Mutating an antibody against a Lactococcus FeS cluster biogenesis protein

The target is an FeS cluster biogenesis domain-containing protein from Lactococcus: MKITFDDKILAKVADFSDADLVLDFDNTIGENGRPVEGCSIGTNYRLIAINKGTVPESFDTVIDSNFAPLHFKKYGQMFLTKDMTLSEDSVRRVQLKESGEVIDSNVQILDYRQV

The starting antibody Fv, with its heavy (HC) and light (LC) chains each numbered sequentially, is: VH: QVQLVQSGAEVKKPGSSVKVSCKASGGTLSDKVISWVRQAPGQGLEWMGWILIEFNVINYAQKFQGRVIITADESSNTAYMELNSLKSEDTAVYYCAKLVDNFRYYDDDDDDDVDSIWGQGTMVTVSS VL: DIVLTQTPLSLPVSLGDQASISCRSSQSLLRSNGKNYLHWYLQKPGQSPKLLIYKASNRYSGVPDRFSGSGSGTDFTLKISRVEAEDLGVYFCSQNYHKQTYTFGAGTKLELK

The predicted pose of the binder on its target:
Amino acid sequence: MKITFDDKILAKVADFSDADLVLDFDNTIGENGRPVEGCSIGTNYRLIAINKGTVPESFDTVIDSNFAPLHFKKYGQMFLTKDMTLSEDSVRRVQLKESGEVIDSNVQILDYRQV
Amino acid sequence: QVQLVQSGAEVKKPGSSVKVSCKASGGTLSDKVISWVRQAPGQGLEWMGWILIEFNVINYAQKFQGRVIITADESSNTAYMELNSLKSEDTAVYYCAKLVDNFRYYDDDDDDDVDSIWGQGTMVTVSS
Amino acid sequence: DIVLTQTPLSLPVSLGDQASISCRSSQSLLRSNGKNYLHWYLQKPGQSPKLLIYKASNRYSGVPDRFSGSGSGTDFTLKISRVEAEDLGVYFCSQNYHKQTYTFGAGTKLELK
């Protein structure tokens, strides 16, 4: 399983070359990445930068990418075994797709690097 | 929605340590960045550090580096701040708080993302 | 560290007055996204601080429209158009320009003449 960043996403994350990257799945999203009925607008996948060497042990899986390895919880890997794309849409939102199907339409990019 | 409830007031001797607890109700703490902020009597606010519980990522203010230990227990939905080698100038009210975030690398105009939650404060008095 | 200097430190008023509180930063709080990472809090006696204004000019939920924030870069102002008794207390500016590293101004006490 691999995530390919398009050129716009590569430009967005270029500043994170000194970081470890985490792709985090928020557990308020329903099974298979769909919102649970009756919940508020759920949390999404987050692309998170943290200091090198500080990735918690719970992020025990690595997903390859064309920028840097993405640390991930194997437990939260619920619906995908295939290659994915992270891309910017026409309104500058970050989308996670598989085979053209949008899995997450608003991936947040967070910077938790220690000062 | 989420509320932060802190442990009660404490009186400590110089050279000892204090550990203040901060328990969340009405929501989970694990996905939030929780800061500790103190206020000496009649004085201003002083940020001490934060923890993001889910990642166990901790950032300490330089002034407190080496004396403060911030921890959390996800199972009890509780954050902790321990201050060691107490001095009389550490007499203060200690707050846990979720402050205005600046973690989004590409910030937007969505005001619904802003959240400000403060505990009731814990008075720590250091006297001989 | 980014230093915030508030003026005045004490502001005596009569109810119904307009009040203006200044916060000056030792360096620009304006990021490339056009946002200023400067916030205003009110702390009433015996209470925790309450957020009033975030990112220089945005009123937090439930804050009356008599409160307004302005300024950019290094110079910021909080205004109260008509002071009410519930507005008395200490006002702090705060900044987090560098990723969740915070400093606070020393405070401005709004008090009756």

All structures and changes in binding described here come from computation, not from measurement.

The first mutant combines HC L52F and HC Y106I. HC L52 rests against target Y112, while HC Y106 lies on target K12 and I109 and hydrogen-bonds to the K12 backbone. Predicted affinity decreases, so the starting design stays the running best. The mutant cannot be placed reliably on the target. Isoleucine cannot form a side-chain hydrogen bond, but either mutation could be responsible.

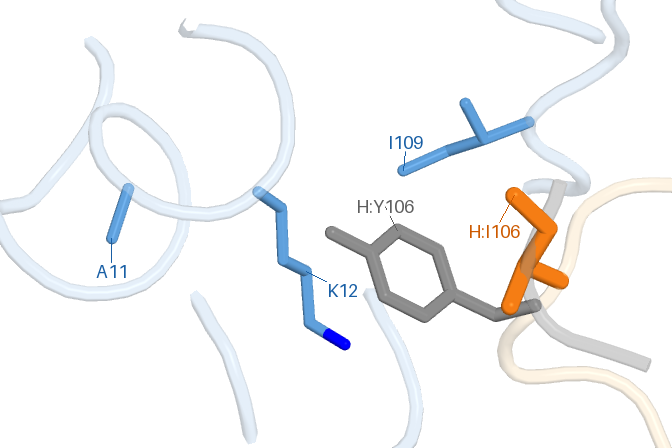
HC Y106I, overlaid on the earlier pose near target A11, K12 and I109, with the old side chain gray, the new one orange and target residues blue. Only one of the repeated predictions is pictured each time, with dashes for its possible hydrogen bonds; the text goes by what most predictions agree on, which may be fewer bonds.

HC I58K comes with LC K99P. HC I58 hydrogen-bonds through its backbone to target Q114, and LC K99 forms a salt bridge with target D111. This pair comes out behind in the prediction. No dependable binding mode emerges, and although proline gives up the salt bridge, the cause remains uncertain.

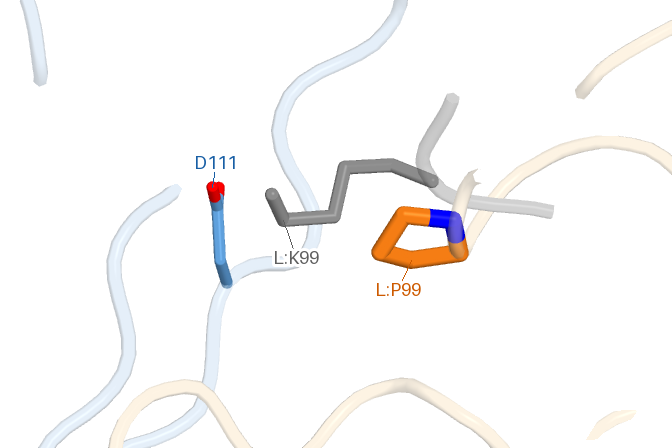
LC K99P beside target D111.

HC Y106N is paired with LC T101H, replacing the tyrosine on target K12 and I109 and a threonine touching target V115. The mutant is predicted to boost binding greatly and becomes the running best. HC N106 hydrogen-bonds to the backbone of target V107 and I109 and rests on Q108, while LC H101 keeps the V115 contact. A short amide plausibly suits this exposed strand edge, though its contribution is not isolated. HC N59 also gains contacts with target Q114 and V115.

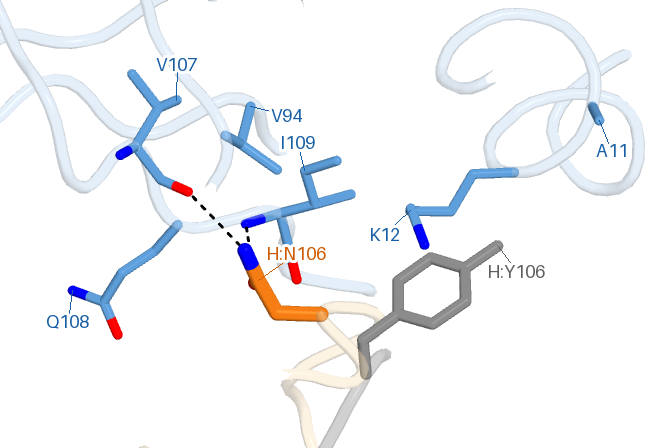
HC Y106N among target K12, V107, Q108 and I109.

The next mutant carries HC L52G, HC D108Y and LC K99P. HC L52 touches target Y112, HC D108 grazes target R92 and N106, and LC K99 now lies against target D111 without a salt bridge. Predicted affinity increases, and all three are kept. HC G52 makes no lasting contact, HC Y108 lies against and hydrogen-bonds to target R93, and LC P99 meets target R113. The binder shifts, bringing HC F55, HC V57 and HC F103 onto target V36, N32 and E31, respectively, which may explain the gain. LC K99P has now appeared on both sides of the comparison, so its own effect is unclear.

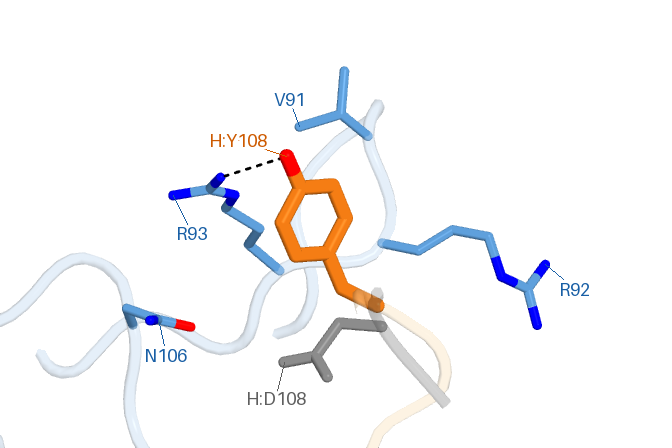
HC D108Y near target V91, R92, R93 and N106.

HC S116E and LC Y102F alter residues with no persistent target contact. The result is a better predicted binder and the new running best. Neither replacement reaches the target, although HC V33 now touches target E31. Any benefit is probably indirect, perhaps through loop shape.

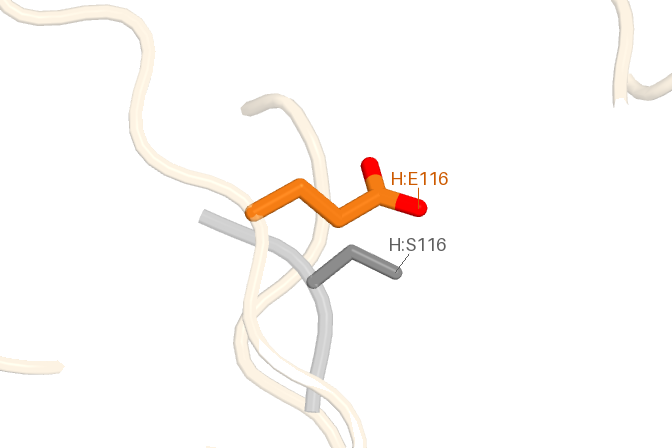
HC S116E, with no target residue near enough to draw.

HC F103I is tested with LC R31N. HC F103 contacts target E31 and Y112 and pairs its backbone with that of D111. LC R31 forms salt bridges with target D15 and D111. Together the mutations are expected to reduce affinity sharply. HC I103 keeps the backbone bond and Y112 but loses E31, LC N31 disengages, and the binder shifts. The aromatic ring and the positive charge between two aspartates may both matter.

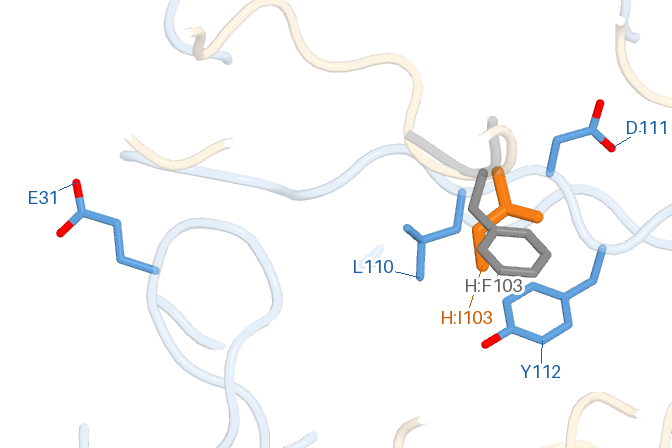
HC F103I beside target E31, D111 and Y112.

HC F55L, HC R104Y and LC S32D come next. HC F55 touches target V36, HC R104 lies on target L110, and LC S32 hydrogen-bonds to the backbone of target K12, A14 and D15 and to the D15 side chain. This mutant comes out far behind in the prediction. It binds in a different modelled orientation, with HC L55 on target I48, F59 and Y112, HC Y104 on target F16, L110 and D111, and LC D32 out of contact. Aspartate lacks serine's hydrogen-bond donor and could repel target D15, a loss the new hydrophobic contacts may not offset.

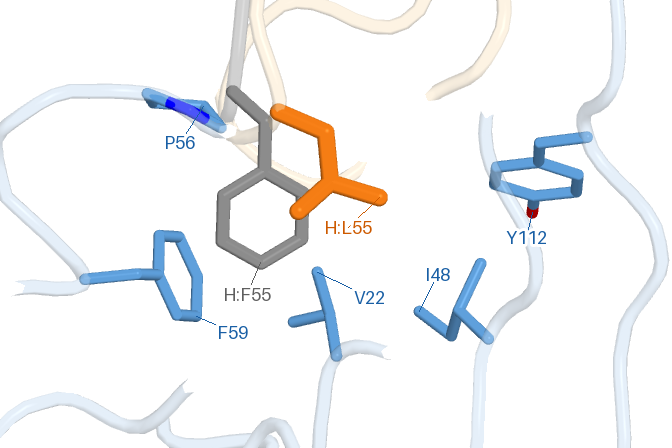
HC F55L, with the old binder overlaid on the new pose, near target I48, F59 and Y112.

HC V33A accompanies HC Y105D. HC V33 touches target E31. HC Y105 nestles among target K12, D15, F16, I109 and D111, hydrogen-bonding to D15 and pairing backbones with I109. Predicted affinity decreases steeply, and the complex has no trustworthy structure. A likely cause is trading a large ring for a negative charge between two target aspartates.

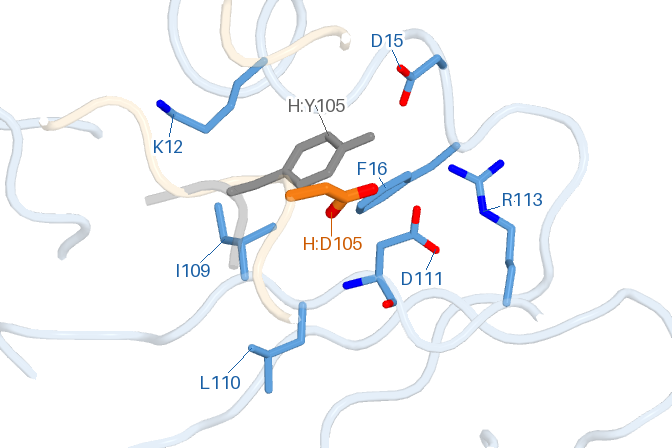
HC Y105D, overlaid on the earlier pose, among target D15, F16, I109 and D111.

HC N102S and HC V114D change two CDR-H3 residues that make no sustained contact. They are expected to enhance affinity, and both join the running best. The new residues also stay clear of the target, and HC W50 loses its contact with target N32, so the contacts do not explain the gain.

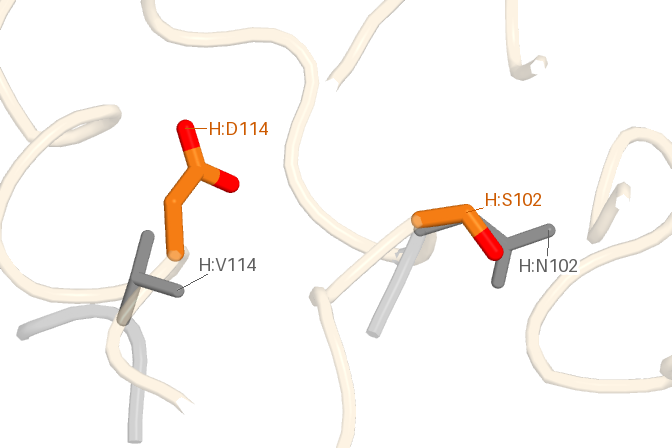
HC N102S and HC V114D, with no target residue within drawing range.

In the mutant with HC Y108I and LC N33Y, the old HC Y108 now only brushes target V91, R92, R93 and N106, and LC N33 makes a backbone hydrogen bond with the backbone of target K12. The pair is predicted to diminish binding. HC I108 remains peripheral, while LC Y33 leans on target K12 without that bond and LC R31 loses both salt bridges. The bulky ring may unsettle CDR-L1.

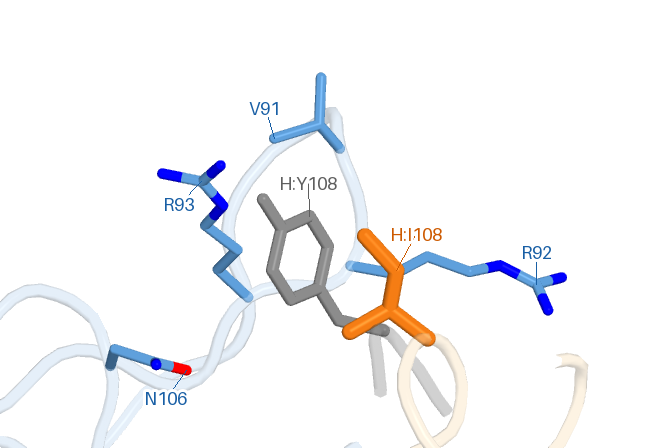
HC Y108I near target V91, R92, R93 and N106.

Another mutant joins HC N59S, HC Y105S and HC D109K. HC N59 hydrogen-bonds to target Q114, HC Y105 fills its site by target F16, and HC D109 skims target N106 and Q108. It is a much poorer predicted binder, and its placement is uncertain. Serine would leave the tyrosine's site largely empty, though the other mutations may contribute.

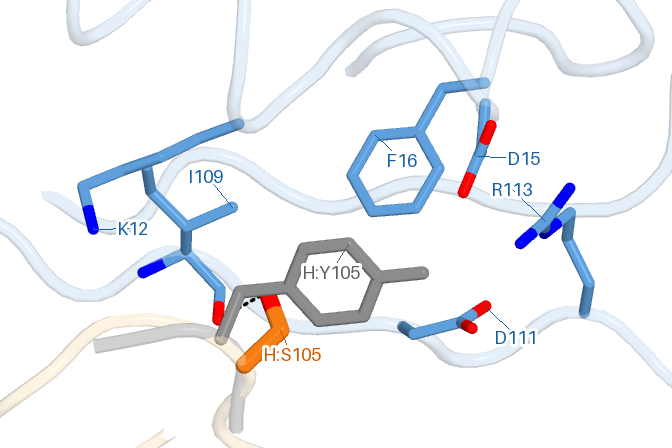
HC Y105S among target D15, F16, I109 and D111.

HC D109Q and LC P99R replace that same marginal aspartate and the proline now resting on target D111. Predicted affinity decreases substantially. HC Q109 loses contact, and LC R99 gains a salt bridge with target D111 but sits close to the positive R113. The binder shifts, pulling HC V33 and HC W50 off target E31. Repulsion and displacement may outweigh the added salt bridge.

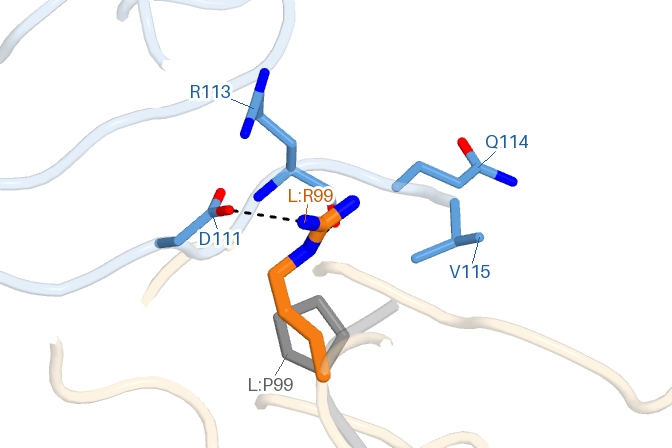
LC P99R near target D111, R113 and V115.

HC F103Y, HC N106D and HC Y108D affect the ring on target E31 and Y112, the amide bonded to the target V107 and I109 backbone, and the peripheral tyrosine. The combination is predicted to diminish binding strongly. HC Y103 preserves the old contacts, HC D106 loses the bond to target V107, and HC D108 makes no contact. HC D107 also loses its salt bridge with target K12. Aspartate cannot donate a side-chain hydrogen bond as asparagine does, and more negative charge may distort this already acidic loop.

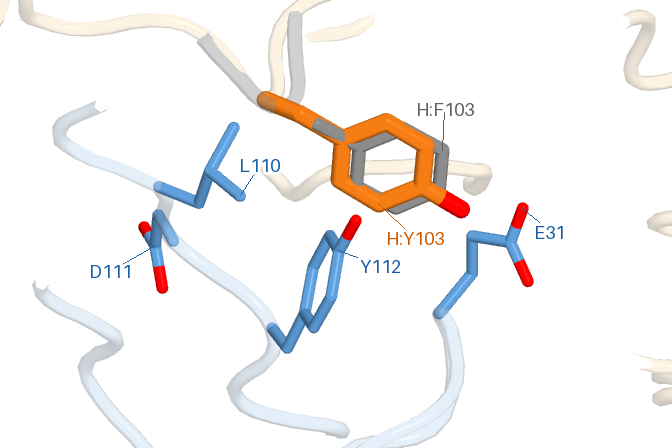
HC F103Y beside target E31, D111 and Y112.

HC Y105F and LC S32I each remove a hydroxyl from a residue that hydrogen-bonds to target D15. The prediction puts this mutant far behind. HC F105 retains target F16, I109 and D111 but loses K12 and D15, and LC I32 detaches altogether. This suggests that the region around target D15 needs polar partners, without showing which hydroxyl matters more.

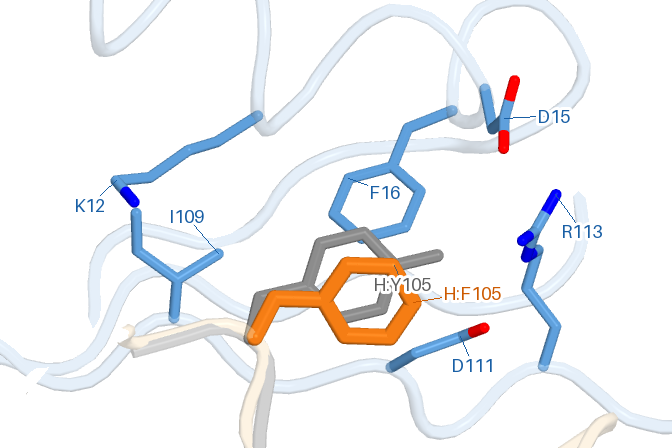
HC Y105F among target K12, D15, F16, I109 and D111.

HC Y105S is combined with HC Y108F, changing the tyrosine set against target F16 and the one skirting target R92 and R93. The mutant is expected to reduce affinity greatly, and no reliable complex results. Since HC Y108F is a conservative change at the margin, losing the HC Y105 ring is the likelier cause.

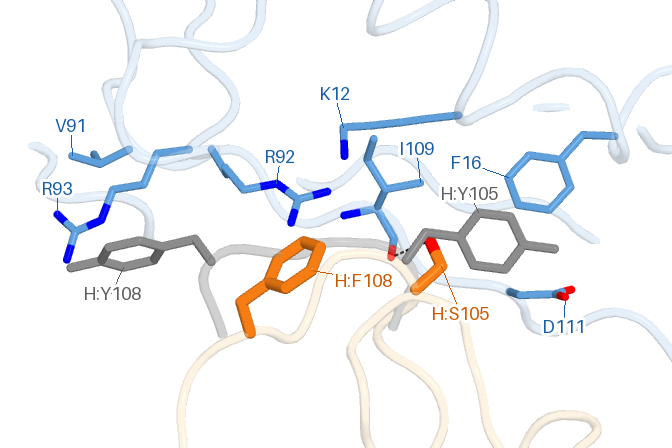
HC Y105S and HC Y108F, with target F16, R92, R93, I109 and D111.

The best design overall is the running best reached with HC N102S and HC V114D. It also carries HC L52G, HC Y106N, HC D108Y, HC S116E, LC K99P, LC T101H and LC Y102F. It is a far better predicted binder than the start, with a confidently modelled interface.

Its sequence is: VH: QVQLVQSGAEVKKPGSSVKVSCKASGGTLSDKVISWVRQAPGQGLEWMGWIGIEFNVINYAQKFQGRVIITADESSNTAYMELNSLKSEDTAVYYCAKLVDSFRYNDYDDDDDDDEIWGQGTMVTVSS VL: DIVLTQTPLSLPVSLGDQASISCRSSQSLLRSNGKNYLHWYLQKPGQSPKLLIYKASNRYSGVPDRFSGSGSGTDFTLKISRVEAEDLGVYFCSQNYHPQHFTFGAGTKLELK

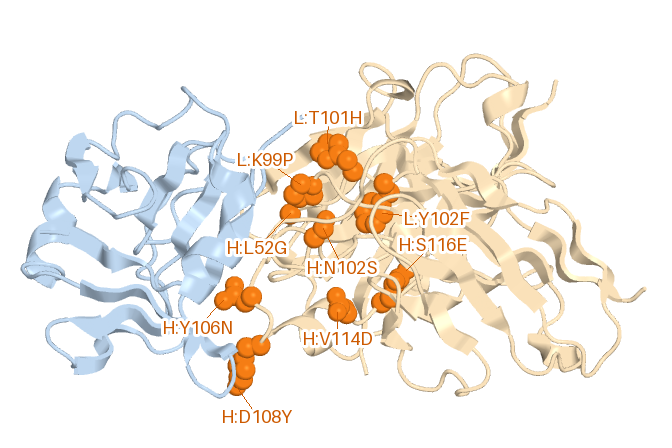
The final complex, with the target pale blue, the binder pale orange and side chains that differ from the start as orange spheres.

The predictions favor a CDR-H3 that runs along the target strand from V107 to D111, with phenylalanine at HC 103 against target E31 and Y112, tyrosine at HC 105 supplying both ring and hydroxyl, and asparagine at HC 106 bonding to the target backbone. In CDR-L1 they favor arginine at LC 31 for target D15 and D111, a small hydroxyl at LC 32, and asparagine at LC 33 beside target K12. HC V33, HC W50, HC F55 and HC V57 add packing across target N27, E31, N32 and V36.

They disfavor mutants that shrink HC Y105, strip hydrogen-bond donors from around target D15, put aspartate at HC 105, HC 106 or LC 32, or bring arginine at LC 99 close to target R113. Because every mutant changes more than one residue, these predicted preferences are inferences from combinations.